Q: The target is quinol monooxygenase YgiN from Microbacterium sp. SLBN-154: MGEIHLAGELECATEEEAQVVRLLLPEHLRLTRAEVGCVSFEVVATDNPRIWSVEERFADQAVFESHQRRVASSEWGRATAGITRRYSVTGLAG

The starting binder is: MSDEVIRKIIKALLKVFEEQAELAEKSGLSKDELVEIFQDAAEKNASKGGLKGLTKEEKKKYRKLAEVFVRNFIKQLDSNEPQQ

Folding the sequences together gives this model.
Amino acid sequence: MGEIHLAGELECATEEEAQVVRLLLPEHLRLTRAEVGCVSFEVVATDNPRIWSVEERFADQAVFESHQRRVASSEWGRATAGITRRYSVTGLAG
Amino acid sequence: MSDEVIRKIIKALLKVFEEQAELAEKSGLSKDELVEIFQDAAEKNASKGGLKGLTKEEKKKYRKLAEVFVRNFIKQLDSNEPQQ
Repeated sequence: MGEIHLAGELECATEEEAQVVRLLLPEHLRLTRAEVGCVSFEVVATDNPRIWSVEERFADQAVFESHQRRVASSEWGRATAGITRRYSVTGLAG
Repeated sequence: MSDEVIRKIIKALLKVFEEQAELAEKSGLSKDELVEIFQDAAEKNASKGGLKGLTKEEKKKYRKLAEVFVRNFIKQLDSNEPQQ
């Protein structure tokens, strides 16, 4: 199995959640793109100011899981943990 | 309200809730009890020096963000969904 591909949306329920996303996203992008094995990482605003389109590619499942662990303990992860994510992932074993 | 003030508020709330989250996970407390503990911690932090000088409107924003963070931390305790 090759790359892991994640695609979907980050959907904020309130303006406060959207503001947190807007403020913290630049650093999150920078840190993620610097990770070994991050092939591409895009989180882009949509026409709806509370929704971001998410598309991510990681070299393999181990890299993807390492990314998830770093994010979970990061400022971004802790501040956005409760924000709704609607995404699908391909390339995982099974 | 400036982005720097809001970033300062976010950082302050994350620090407060980080300190409470480990205790909350070990405590066996109900969700209602956890909400009260997180809200009390945020209120205590509002009077500390790091938040001195905020206007009334900025303090209101602090409280609104605190409510969102409390809800999100409680939701996170129930979820194993990946974060991206």

A: Every structure and outcome here is computed; none is measured.

Q: In the first round, is the binder edit pair Arg71→Lys + Gln84→Asn predicted to compromise binding?

A: No, it's a predicted improvement and becomes the current lead. In the binder's tail, Gln84 rested against target Leu6, Glu56 and Phe64. The shorter Asn hydrogen-bonds to target Glu56 and Arg85, and through backbone to His67, keeping a bond to His28. Position 71 makes no steady contact either way, but neither edit is isolated.

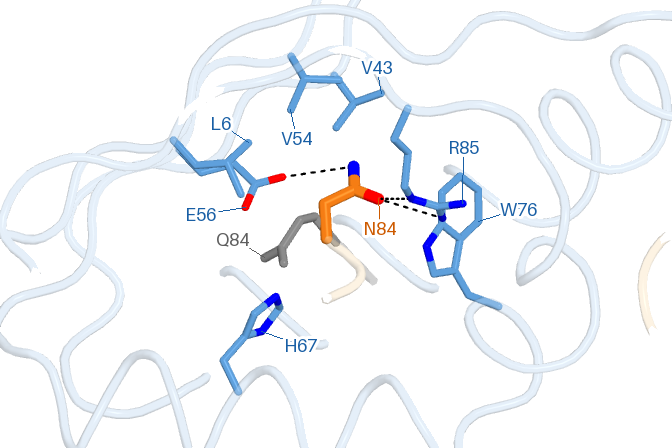
Gln84→Asn near target Glu56, His67 and Arg85, with the old side chain gray, the new one orange and target residues blue. Dashes in these pictures mark polar contacts in a single prediction; the text follows the consensus of the predictions, so the two can differ.

Q: Is predicted binding preserved, improved or reduced following Lys61→Glu?

A: Reduced. Lys61, on the binder's third helix, forms a salt bridge with target Glu16 and a hydrogen bond to Gln19. Glutamate loses both and probably repels Glu16, so lysine stays.

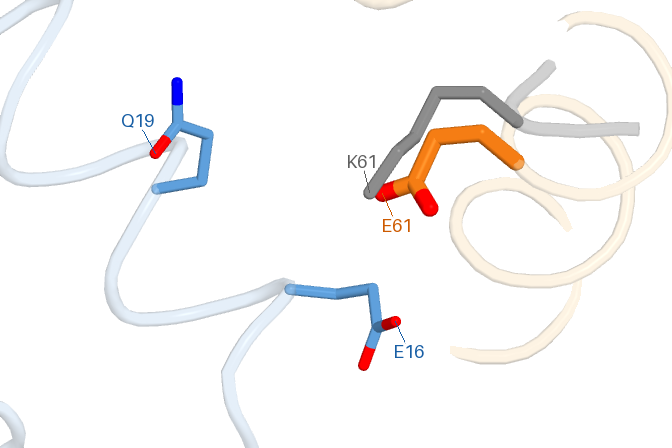
Lys61→Glu beside target Glu16 and Gln19.

Q: Would Pro82→Ile + Asn84→Gln be expected to raise or lower binding?

A: Neither, most likely, so the current lead stands. Both tail positions lose steady contact, including Pro82's backbone bond to target Tyr87 and all of Asn84's hydrogen bonds. The tail may matter less than those bonds suggest.

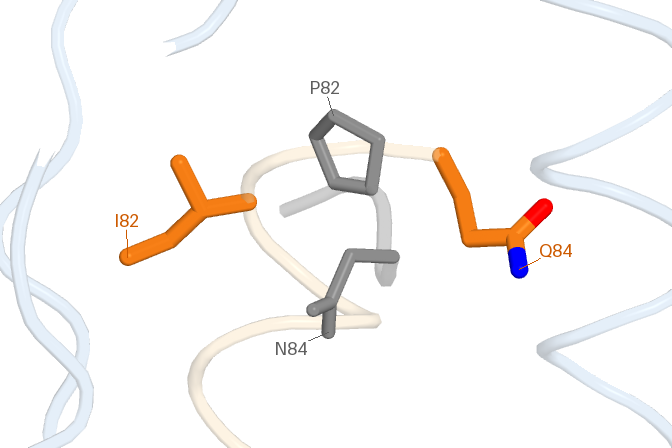
Pro82→Ile + Asn84→Gln, with the old binder laid onto the new pose and no target residue close enough to draw.

Q: Does Phe69→Leu + Lys75→Tyr leave affinity intact?

A: No, predicted affinity drops, and the pair is discarded. On the third helix, Leu69 still meets target Ala79. Tyr75 lies against target Ala81 and Gly82 but loses lysine's hydrogen bonds to Thr84 and the Gly82 backbone. Either edit could be responsible.

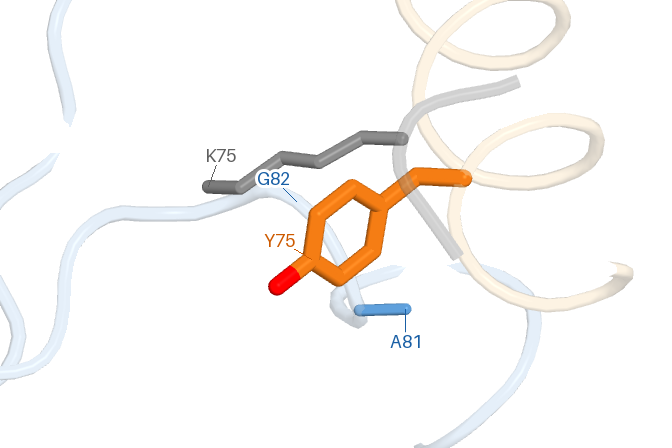
Lys75→Tyr by target Ala81 and Gly82, with the old binder laid onto the new pose.

Q: Assume Gln83→Asn were introduced. Is binding predicted to drop?

A: No, it's predicted to stay level, and Gln83 remains. The shorter side chain still touches target Val71, while hydrogen bonds to Gln68 and Gly77 disappear, apparently at little cost.

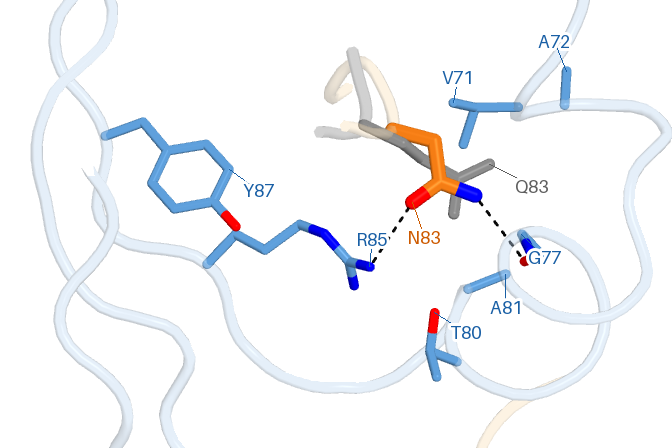
Gln83→Asn near target Val71 and Gly77.

Q: Is the Asn72→Ser variant likely to gain or lose affinity?

A: It's predicted to gain, and becomes the current lead. Asn72, on the third helix, hydrogen-bonded to target Glu17 and touched Gly82. Serine instead bonds to the backbone of target Ala79, Ala81 and Gly82, suggesting that a small hydroxyl side chain fits this turn of chain well. Binder Lys71 also gains a salt bridge with target Glu17.

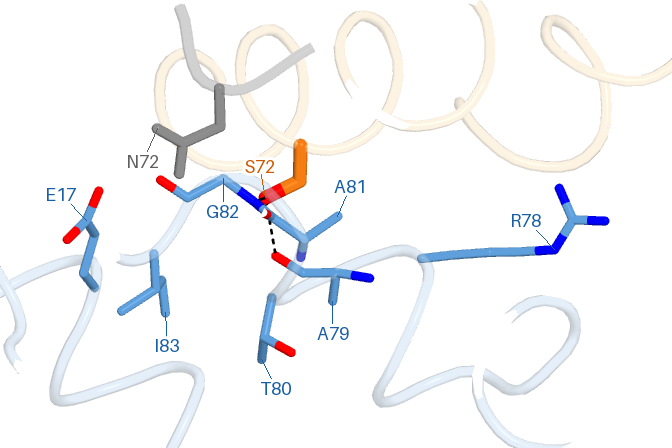
Asn72→Ser among target Glu17, Ala79, Ala81 and Gly82.

Q: Does Lys64→Glu + Val68→Tyr compromise binding relative to the current lead?

A: Yes, severely in the prediction, so neither is kept. Both third-helix positions lay against target Glu16, and Glu64 now brings a like charge to it. Tyr68 leaves Glu16, keeps touching target Glu17 and bonds to the Ala79 backbone, while binder Lys71 loses its salt bridge. Repulsion, added bulk or both could be the cause.

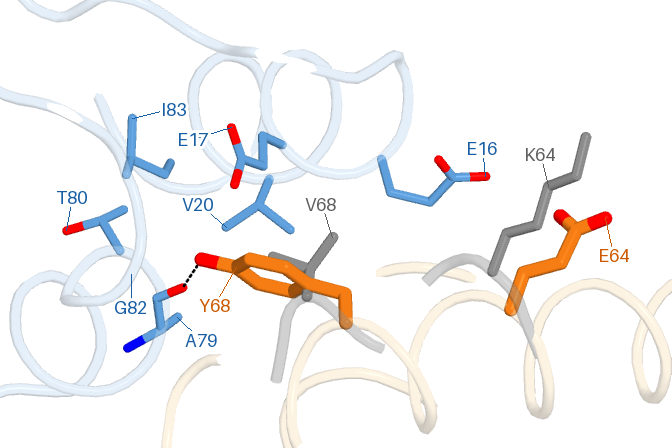
Lys64→Glu + Val68→Tyr near target Glu16, Glu17 and Ala79.

Q: Following Ser72→Asp, is binding preserved, improved or reduced?

A: Reduced, the prediction says, and serine stays. Aspartate gives up serine's backbone bonds and sits near the negative target Glu17. The pose shifts, and binder Lys61 loses its salt bridge. This spot seems unfriendly to an acid.

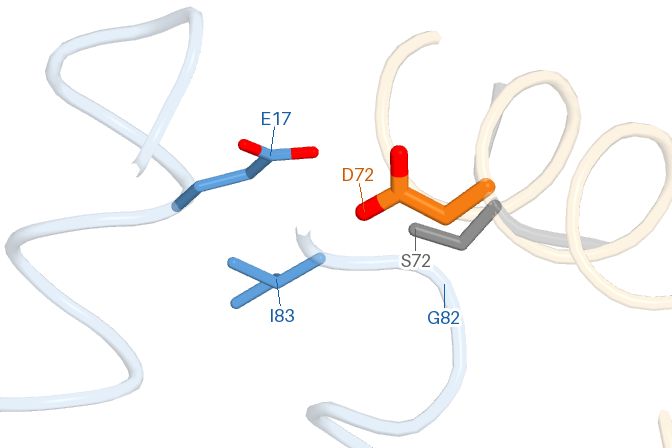
Ser72→Asp near target Glu17 and Gly82, with the old binder laid onto the new pose.

Q: Would you expect Lys64→Leu + Ser72→Glu + Lys75→Ala to raise or lower binding?

A: Lower it, and by a lot, so all are set aside. Leu64 still touches target Glu16 but offers no positive charge, and position 75 only grazes the target before and after. Glu72 keeps backbone bonds to target Ala81 and Gly82 but approaches Glu17. It is a plausible culprit, though not isolated here.

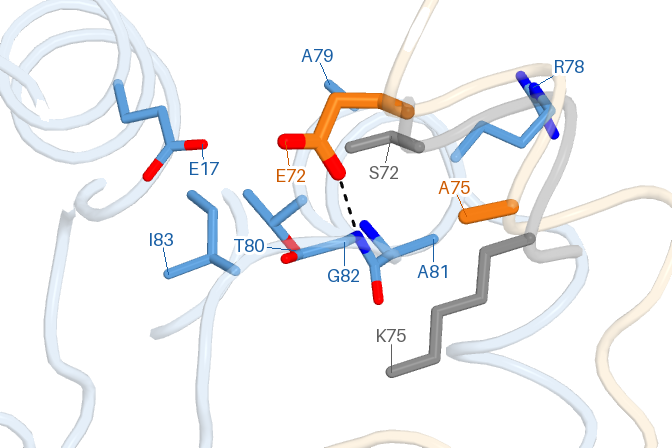
Ser72→Glu + Lys75→Ala near target Glu17, Ala81 and Gly82.

Q: Is affinity intact after Glu18→Lys + Ser72→Glu + Gln76→Lys?

A: No, computed affinity falls sharply, and the current lead stands. On the binder's first helix, Lys18 replaces a complementary charge beside target Arg78 with a like one. Glu72 again nears target Glu17, and Lys76 loses glutamine's contact with Arg78. Their separate costs are unknown.

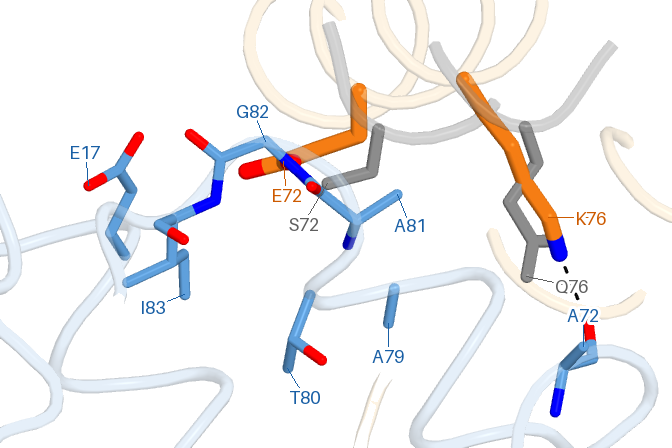
Ser72→Glu + Gln76→Lys near target Glu17, Ala72 and Ala81.

Q: Assume Ser72→Glu alone. Is binding predicted to drop?

A: Yes, steeply, so serine remains. Glutamate merely touches target Gly82, with serine's backbone bonds gone. This edit could account for both preceding losses. Since Glu72 kept some backbone bonds in those, and shows no close approach to target Glu17 here, the likeliest common cause is a long, charged side chain where a small neutral one fits.

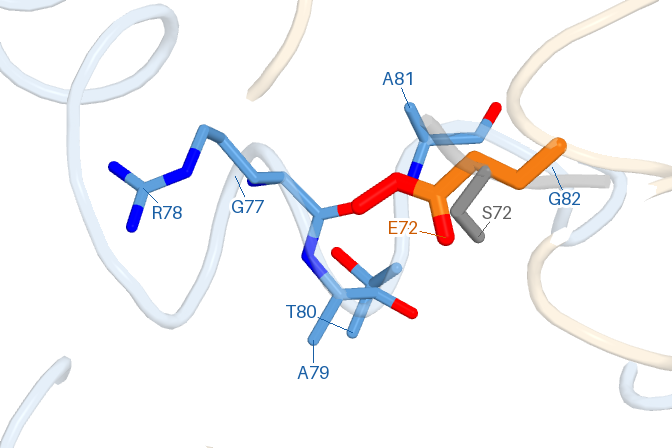
Ser72→Glu beside target Ala79, Ala81 and Gly82.

Q: Is Lys64→His + Phe69→Ile + Gln83→Leu likely to gain or lose affinity?

A: Likely neither; predicted affinity holds, and the edits aren't adopted. His64 adds a hydrogen bond to target Glu16, while Ile69 only brushes Ala79, where phenylalanine rested. Leu83 settles against target Val71, Ala81 and Arg85, where glutamine made little contact. Gains and losses may cancel.

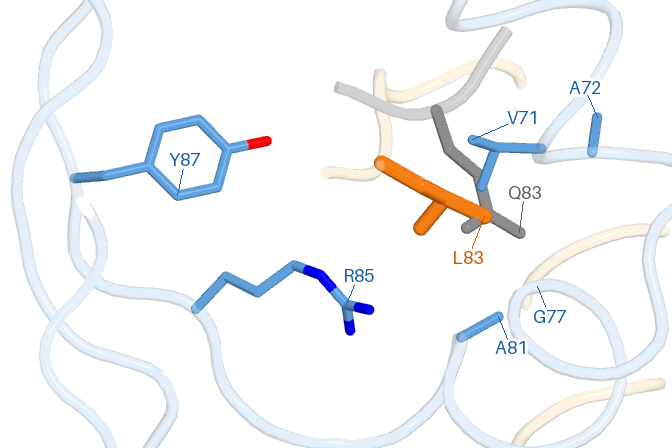
Gln83→Leu among target Val71, Ala81 and Arg85.

Q: Does Leu14→Tyr + Phe17→Leu + Ala21→Leu compromise binding?

A: No, it's a predicted improvement and makes a new current lead. Of these first-helix positions, only 14 had steady contact, with target Glu75. Tyr14 keeps that and both touches and hydrogen-bonds to target Arg78, which the two leucines also reach. Arginine's long stem suits nonpolar neighbors and its tip suits a hydroxyl, which may explain the trio's shared gain.

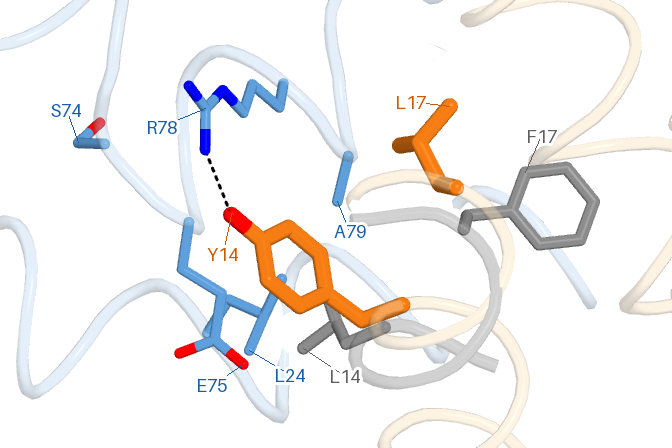
Leu14→Tyr + Phe17→Leu by target Glu75 and Arg78.

Q: Is binding preserved, improved or reduced with Pro82→Asn?

A: Preserved, as modelled, and proline stays. Asparagine keeps proline's contact with target Gln68 and adds a bond to its backbone, but again the tail seems to have little influence.

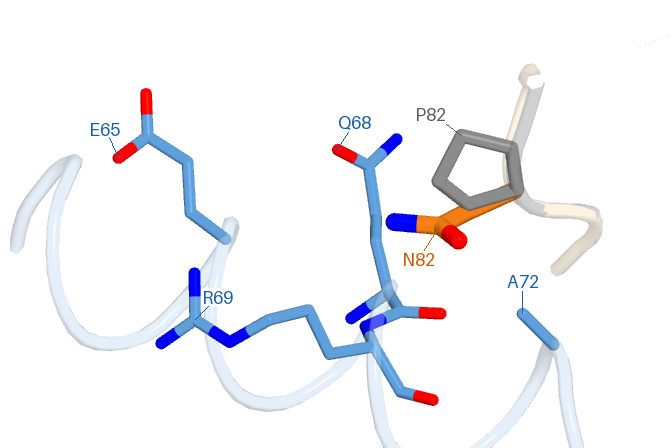
Pro82→Asn beside target Gln68.

Q: Would Arg7→Asp be expected to raise or lower binding?

A: Neither; it would likely leave binding unchanged, so arginine remains. Both residues touch target Leu23 from the first helix, and that uncharged partner presumably cares little about the charge reversal.

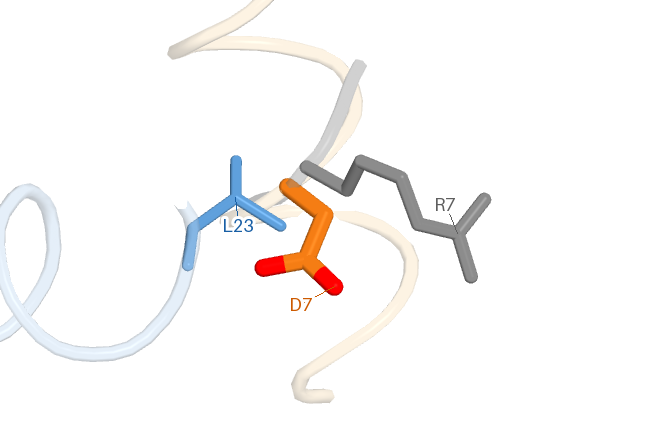
Arg7→Asp beside target Leu23.

Q: Does Lys71→Phe + Lys75→Ile + Gln76→Val leave affinity intact?

A: Yes, predicted affinity is intact, though the current lead doesn't change. Phe71 loses the salt bridge with target Glu17 but still touches Gly82, and Ile75 keeps contact with target Ala81. Val76 loses glutamine's bond to the target Arg78 backbone. The contacts don't explain why these losses cost so little.

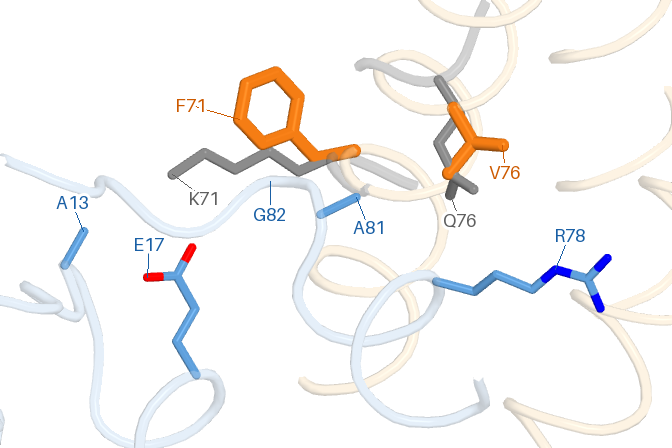
Lys71→Phe + Gln76→Val near target Glu17, Arg78 and Gly82.

Q: Assume Arg7→Gln + Glu18→Lys + Ser72→Glu. Is binding predicted to drop?

A: Yes, heavily, and none is kept. Gln7 still touches target Leu23, but Lys18 turns a salt bridge with target Arg78 into a like-charge pairing. Glu72 loses serine's bond to the target Ala79 backbone. That edit was very costly alone, so the cost of Lys18 remains uncertain.

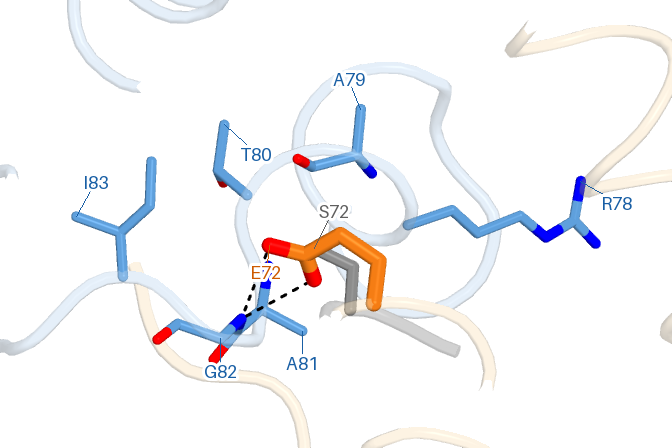
Ser72→Glu against target Ala79, Thr80, Ala81 and Gly82.

Q: Is the Glu18→Tyr variant likely to gain or lose affinity?

A: Likely neither; it's predicted to hold, and glutamate stays. Tyrosine trades the salt bridge for close contact with target Arg78, so a negative charge seems optional here.

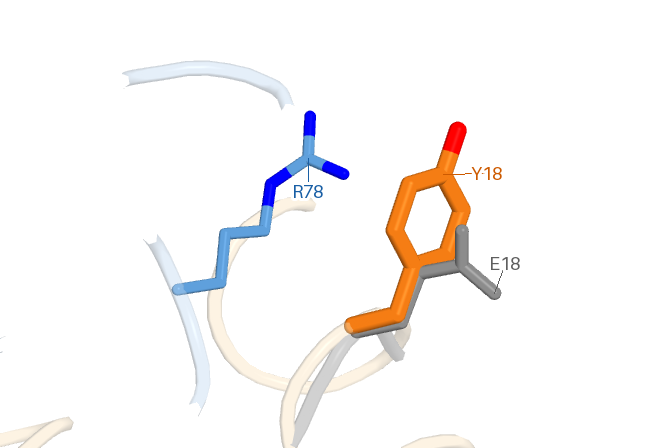
Glu18→Tyr beside target Arg78.

Q: Which design comes out best overall?

A: The one carrying Leu14→Tyr + Phe17→Leu + Ala21→Leu + Arg71→Lys + Asn72→Ser + Gln84→Asn. It is predicted to bind far better than the start, with a confidently modelled interface.

Its sequence is: MSDEVIRKIIKALYKVLEEQLELAEKSGLSKDELVEIFQDAAEKNASKGGLKGLTKEEKKKYRKLAEVFVKSFIKQLDSNEPQN

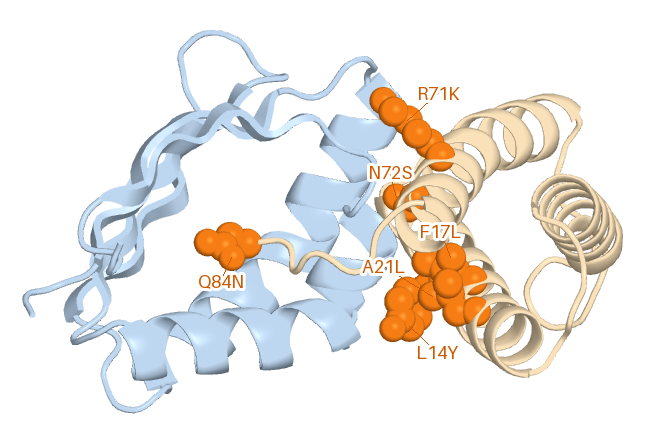
The final complex, with the target pale blue, the binder pale orange and side chains that differ from the start as orange spheres.

Q: What does this target want from a binder?

A: The predictions favor a small, neutral hydrogen-bonding residue at binder position 72, with serine meeting the backbone of target Ala79, Ala81 and Gly82. They favor binder Lys61 opposite target Glu16, and the combination of binder Tyr14, Leu17 and Leu21 around target Arg78. Binder Ile10, Val68 and Phe69 supply nonpolar contact around target Val20 and Glu17, though none is tested alone. Binder positions 7, 82 and 83 appear tolerant, and 18 accepts glutamate or tyrosine.

The clearest things to avoid are acids at binder positions 61 and 72, especially Glu72. Binder Glu64, Tyr68, Tyr75 and Lys18 also deserve caution, but their predicted losses come only in combination with other edits.